The surface this minibinder covers on the Photosystem II 11 kDa protein of flowering plants (Mesangiospermae) is mostly helical. It mixes hydrophobic side chains with charged ones, and takes in a loop arginine and a short glycine-proline-serine stretch.

Target sequence: MISEPVKAVDKADDNQQDDSVLGPIKSLFDPNEKTKSGKVLPKAYLKSAREVLKTLRESLKEDPQDMSKFRRTADAAKESIRDYLSNWRGQQAVTKEESYVKLEEVFRSLARFYSKAGPSASLSDEVKSEILHDLDVVEEYL

Starting binder, 64 residues: MTEAERQLPRELMAAVREAKRRGVSPSEELERIAERFRKSGKVSPSVIEWMVAAAQLIWDADPD

Backbone model:
């Protein structure tokens, strides 16, 4: 019985051009969400940016008892930042958004700090406070 | 801080500086450095991963 061979072999709806490239899975489900500022942005972008905020805030929280805990939470922040950059850096859909621009500034601030102090350095309280403030700004646009 | 814990960030930063000079990503060199220190057992894997991530971020965020 040829129940849905058109779907199996034909997959025609997708064999045109969608699947070859990228990954932009815009065709799977509802691709967009309205933000607090009223902008409509990809759900996947918002989810990824919110994960960066969450993990970076957790990494930046002071733990006077356990620098190893700080380093482990920094690992989660690293992974979320790399995933975010891998999917969204340079994407026209988001490159002009306030959240995108401010996150790029945050990443550059972190990069300048580690470039000057070395990758083993602990963030100063001043740098932590500045980054946390910037993350609050980012969240206003998510 | 052990000698290995001091040497690792020096090597990572040297790789980033060389990458900036040449305009080529340091990712492969950073991974080679990290693997060498993993095999040595002298620096914990979590610390290695964090330092590599910081070095990679220096390149990713400001490759100039």
């Amino acid at each position: 019985m040829i129940s849905e061979p058109v779907k199996a072999v034909d997959k025609a709806d997708d064999n045109q051009q969608d699947d070859s490239v990228l990954g932009p899975i815009k065709s799977l489900f509802d691709p967009n969400e309205k933000t607090k500022s009223g902008k409509v942005l990809p759900k996947a972008y918002l989810k990824s940016a919110r994960e960066v905020l969450k993990t970076l805030r957790e990494s930046l929280k002071e733990d006077p008892q356990d620098m190893s805990k700080f380093r482990r939470t920094a690992d989660a922040a690293k992974e979320s930042i790399r995933d975010y950059l891998s999917n969204w850096r340079g994407q026209q859909a988001v490159t002009k958004e306030e959240s995108y621009v401010k996150l790029e500034e945050v990443f550059r601030s972190l990069a300048r700090f580690y470039s000057k102090a070395g990758p083993s350095a602990s963030l100063s309280d001043e740098v932590k406070s500045e980054i946390l403030h910037d993350l609050d700004v980012v969240e206003e646009y998510l | 801080m052990t000698e290995a814990e001091r040497q690792l960030p020096r090597e990572l930063m040297a790789a980033v500086r060389e990458a900036k000079r040449r305009g080529v990503s340091p990712s492969e060199e950073l991974e080679r450095i990290a693997e060498r220190f993993r095999k040595s057992g002298k620096v914990s894997p979590s610390v290695i991963e964090w330092m590599v991530a910081a070095a990679q971020l220096i390149w990713d965020a400001d490759p100039d």

Structures and changes in binding alike come from computer prediction, and nothing here is measured at the bench. Each mutant is compared with the baseline, meaning the best design so far, and every replacement is made in the binder.

## Mutant 1: A61F

Q: A61, in the binder's third helix, touches the target's F107. What does A61F do?

A: Predicted affinity rises, and A61F joins the baseline. The ring keeps F107 and reaches the target's L85, R89, E104 and R108, probably filling space that alanine leaves empty. Nearby, binder D60 gains a salt bridge to R89.

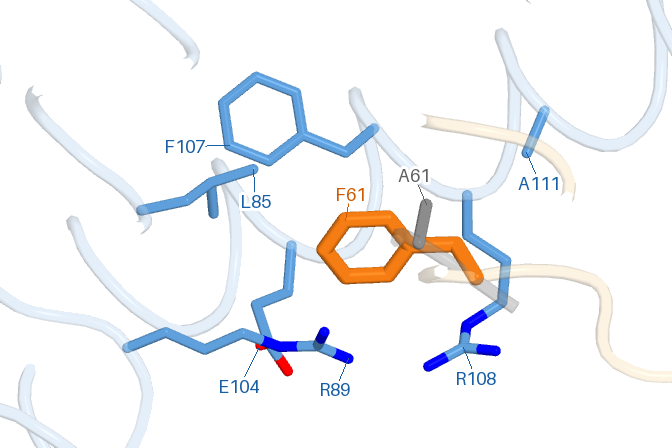
A61F, with the old side chain gray, the new one orange, and target residues including L85, R89 and F107 blue. The close-ups each come from a single predicted structure, whose polar contacts are dashed; the text follows the consensus of the predictions, so the two can differ.

## Mutant 2: D62Y

Q: The binder's loop residue D62 rests against target A111 and hydrogen-bonds to S115. How does D62Y fare?

A: By the model, it is far less likely to bind, and no reliable binding arrangement emerges. Tyrosine may be too bulky to reproduce the short aspartate's hydrogen bond.

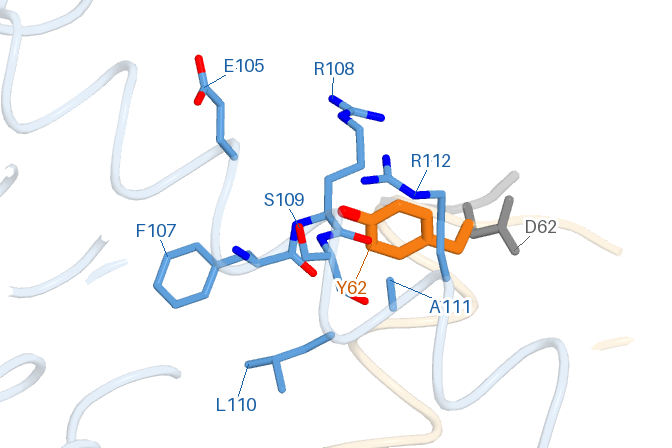
D62Y laid onto the earlier design's pose, near target R108, A111 and R112.

## Mutant 3: L57M

Q: L57, in the third helix, lies against the target's F107, L110 and A111. What comes of L57M?

A: Predicted affinity falls. Methionine keeps L110 and A111 but not F107, and binder W50 loses a hydrogen bond to target Y114. Leucine's branched shape may fit this hydrophobic patch better than a flexible chain.

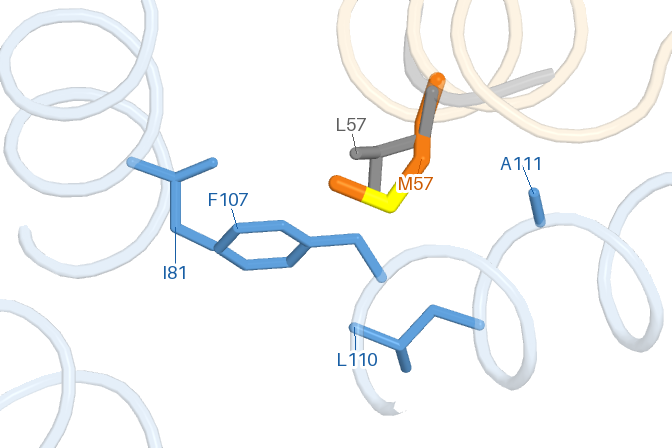
L57M beside target I81, F107, L110 and A111.

## Mutant 4: F61K

Q: Binder F61 sits among the target's L85, R89, E104, F107 and R108. What happens with F61K?

A: Predicted affinity falls steeply. The binder docks differently, and the lysine finds no lasting partner. Losing the ring and bringing a positive charge near two arginines could both contribute.

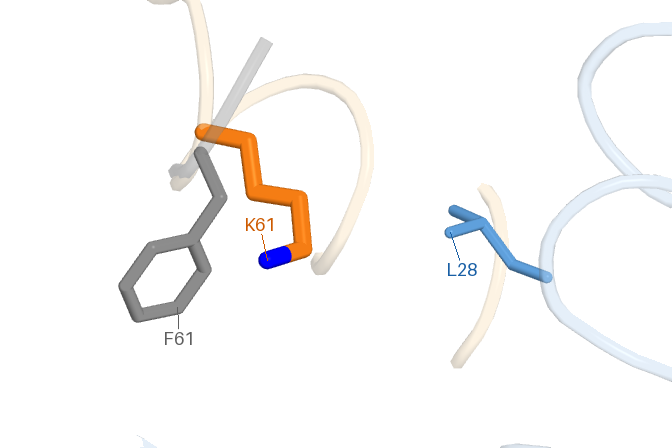
F61K, with the old binder laid onto the new pose and target L28 drawn.

## Mutant 5: I58Q

Q: I58, also in the third helix, contacts target Y114 and S115. How does the polar replacement I58Q do?

A: The mutant is much less likely to bind, according to the model, which cannot place it with confidence. Glutamine's amide is probably a poor substitute for hydrocarbon beside the tyrosine ring.

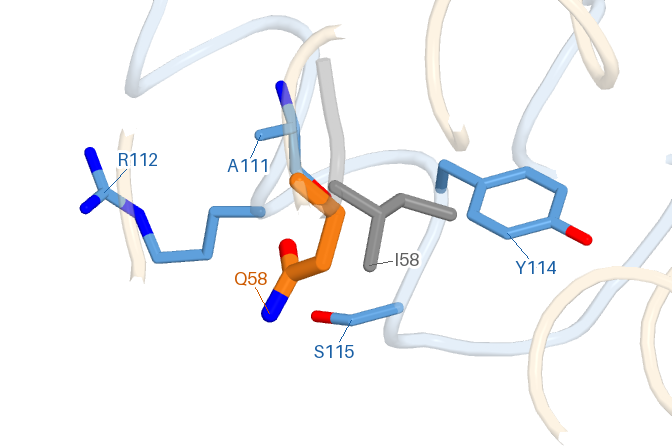
I58Q with target A111, R112, Y114 and S115.

## Mutant 6: I58Y

Q: What if I58Y puts an aromatic ring where the isoleucine meets target Y114 and S115?

A: There is a large fall in predicted affinity, and the docking becomes uncertain. Tyrosine may be too long for the space that isoleucine occupies.

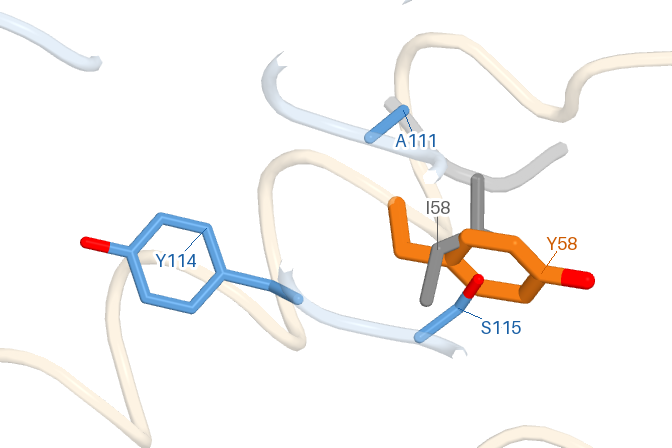
I58Y near target A111, Y114 and S115.

## Mutant 7: A54F

Q: One helical turn away, binder A54 touches target Y114 and P119. What is the effect of A54F?

A: Binding becomes far less likely by the model, with no dependable complex to inspect. A rigid ring may not fit between these target residues.

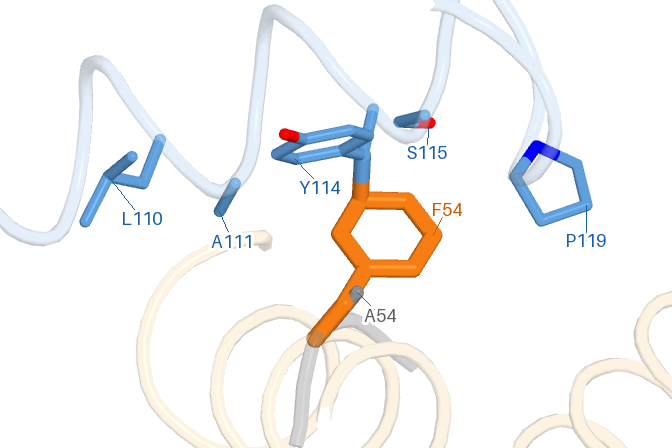
A54F amid target L110, A111, Y114, S115 and P119.

## Mutant 8: I58W

Q: Binder I58 still lies against target Y114 and S115. Where does I58W lead?

A: Predicted affinity drops sharply, and the model settles on no convincing placement. Together with glutamine and tyrosine, this suggests that the position needs a side chain both hydrophobic and compact.

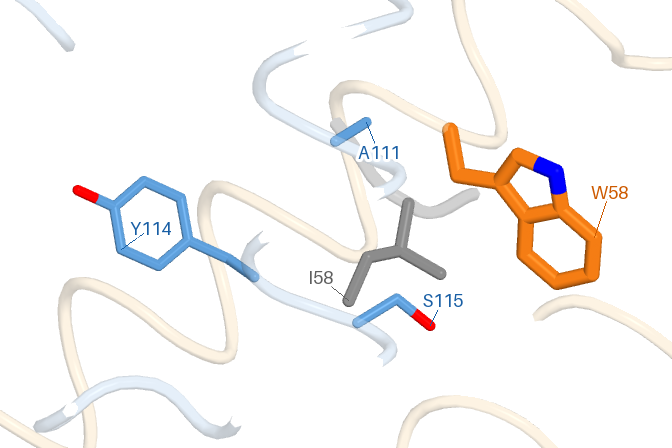
I58W alongside target A111, Y114 and S115.

## Mutant 9: M51R

Q: M51, in the third helix, leans on the target's loop at P119 and S120. What does M51R change?

A: Predicted affinity falls a long way. Arginine keeps both contacts and even hydrogen-bonds to the backbone of each, while binder V47 loses target R71. The cost of partly burying a charge may outweigh the new bonds.

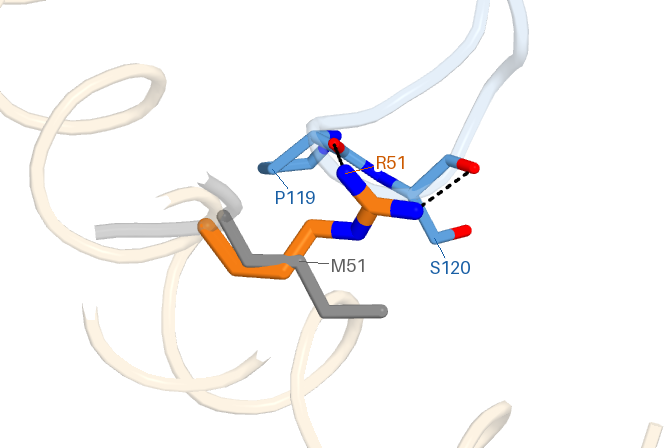
M51R at target P119 and S120.

## Mutant 10: D60K

Q: Binder D60 holds target R89 through a salt bridge and a backbone hydrogen bond. How does the charge reversal D60K play out?

A: The model rates it less likely to bind. The backbone bond survives, but the salt bridge goes, as does binder V47's contact with target R71. Turning attraction into repulsion beside R89 is the likely cause.

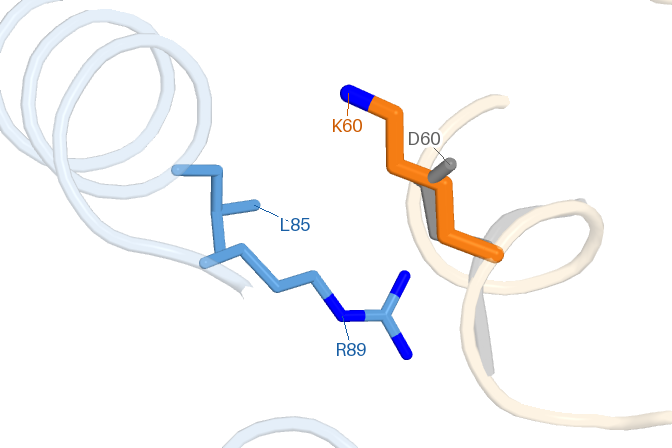
D60K with target L85 and R89.

## Mutant 11: L57V

Q: L57V shortens the binder side chain that meets target F107, L110 and A111. What follows?

A: A steep fall in predicted affinity follows, and the binder's position is left in doubt. Valine probably cannot reach across the patch, and it also favors helices less than leucine does.

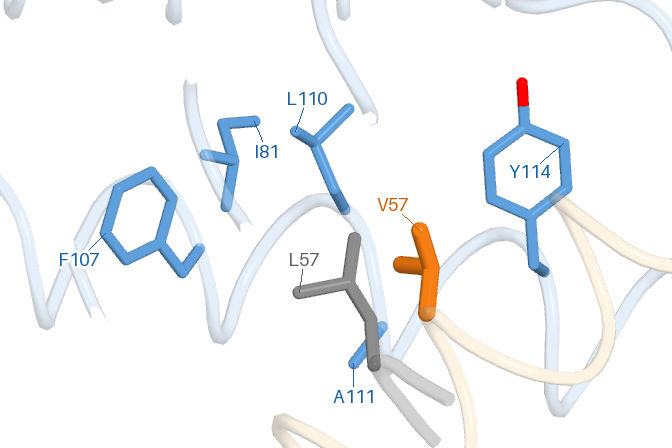
L57V facing target I81, F107, L110, A111 and Y114.

## Mutant 12: L57F

Q: L57F enlarges the same leucine, next to target F107, L110 and A111. How does it compare with the baseline?

A: It is far less likely to bind, by the model. The ring keeps those neighbors, but elsewhere binder P9, V47 and E49 lose touch with target S120, R71 and K78, respectively. Its bulk may shift the rest of the binder.

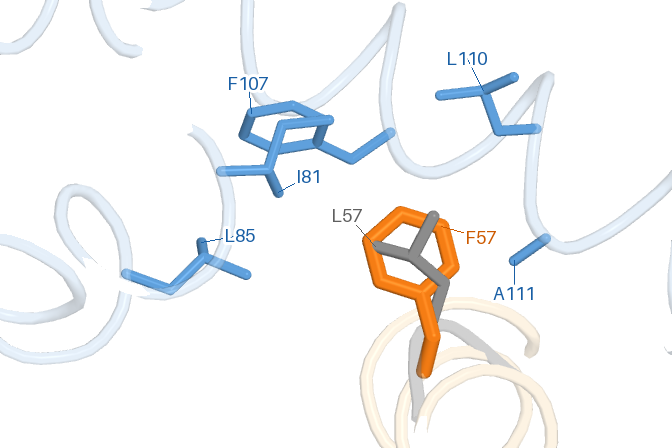
L57F among target I81, L85, F107, L110 and A111.

## Mutant 13: A53F

Q: A53, in the third helix, touches target K78. What does A53F bring?

A: Predicted affinity rises sharply, and the baseline now carries A53F/A61F. The ring keeps K78 and adds target I81, although binder E49 slips off K78 and L57 off target F107. Covering the isoleucine and the lysine's hydrocarbon stem probably more than compensates.

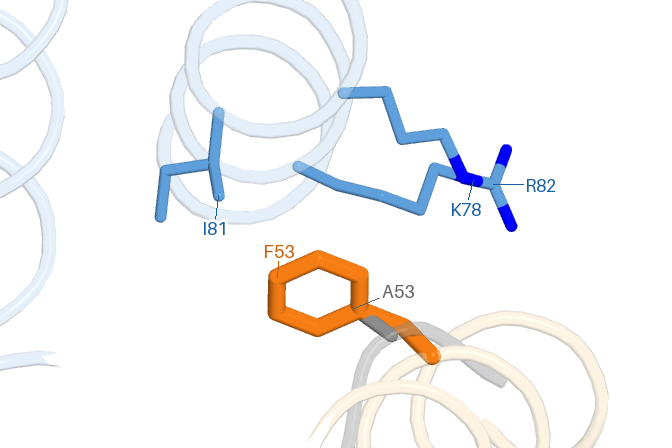
A53F next to target K78, I81 and R82.

## Mutant 14: P9W

Q: P9, in the binder's first helix, contacts target P119 and S120. How does P9W turn out?

A: The model finds it more likely to bind, so P9W is carried forward. Tryptophan touches only P119, while binder M1 picks up P119 and S120, and W50 reaches target K78. Binder M13, S46 and M51 give up contacts, so the benefit may come from the wider rearrangement as much as from the ring.

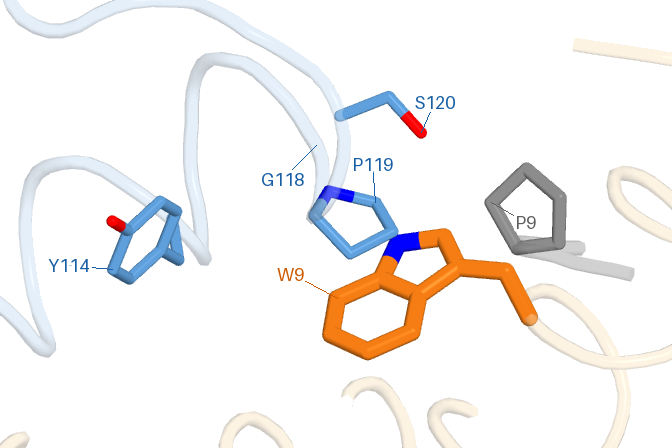
P9W by target Y114, G118, P119 and S120.

## Mutant 15: K20R

Q: K20, in the first helix, makes no consistent contact with the target. What does K20R do?

A: Predicted affinity is essentially unchanged, and the baseline keeps its lysine. Arginine does not engage the target either, which probably explains why a swap of like charges matters so little.

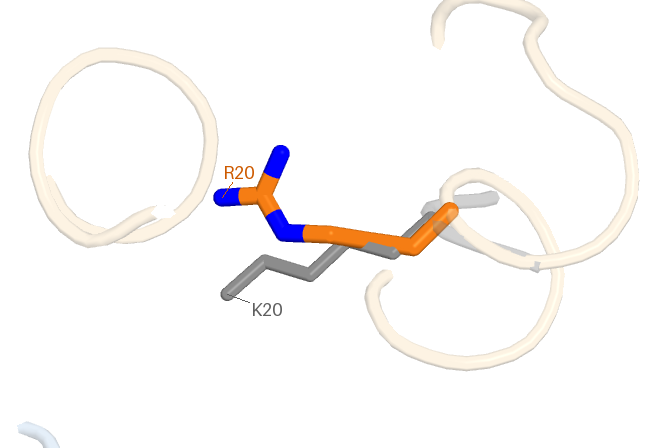
K20R, with no target residue close enough to draw.

## Mutant 16: A54L

Q: In the current baseline, binder A54 no longer touches the target consistently. What happens with A54L?

A: Predicted affinity rises, and the replacement is kept. Leucine reaches target Y114 and P119, while binder I58 lets go of Y114 and W50 packs less against P119. Leucine may adapt to a gap that phenylalanine cannot, but A54F is judged on an earlier baseline, so shape may not be the whole difference.

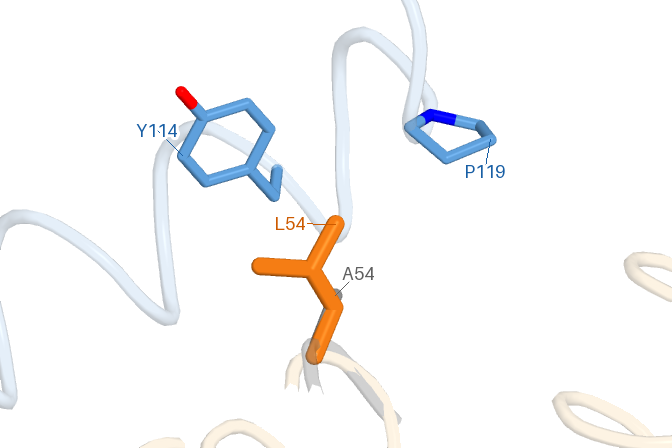
A54L with target Y114 and P119.

## What this target wants

The best design of the series is P9W/A53F/A54L/A61F. Its interface is modelled with confidence, and its predicted affinity is far above that of the starting binder.

Final sequence: MTEAERQLWRELMAAVREAKRRGVSPSEELERIAERFRKSGKVSPSVIEWMVFLAQLIWDFDPD

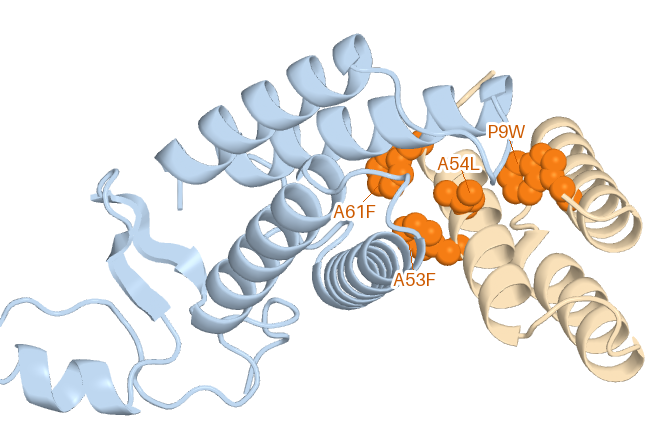
The whole final complex, with the target pale blue, the binder pale orange and the side chains of P9W/A53F/A54L/A61F as orange spheres.

The predictions favor an interface carried by the binder's third helix, with each hydrophobic side chain sized to its site. Phenylalanine suits position 53, against target K78 and I81, and position 61, among target L85, F107 and their charged neighbors. Between them, medium aliphatic residues do best: leucine at 54 against target Y114 and P119, leucine at 57 against L110 and A111, and isoleucine at 58 against A111 and S115.

Around the target's P119, the model prefers tryptophan at binder position 9 and methionine at 51, with binder M1 and W50 also in contact. It favors aspartates at 60 and 62, which form a salt bridge to target R89 and a hydrogen bond to S115, respectively.

The predictions argue against positive charges at binder positions 51, 60 and 61, against the aromatic rings tried at 54, 57, 58 and 62, and against glutamine at 58. At 57, even methionine or valine lowers predicted affinity, so a side chain there seems to need leucine's shape as well as its hydrophobic character.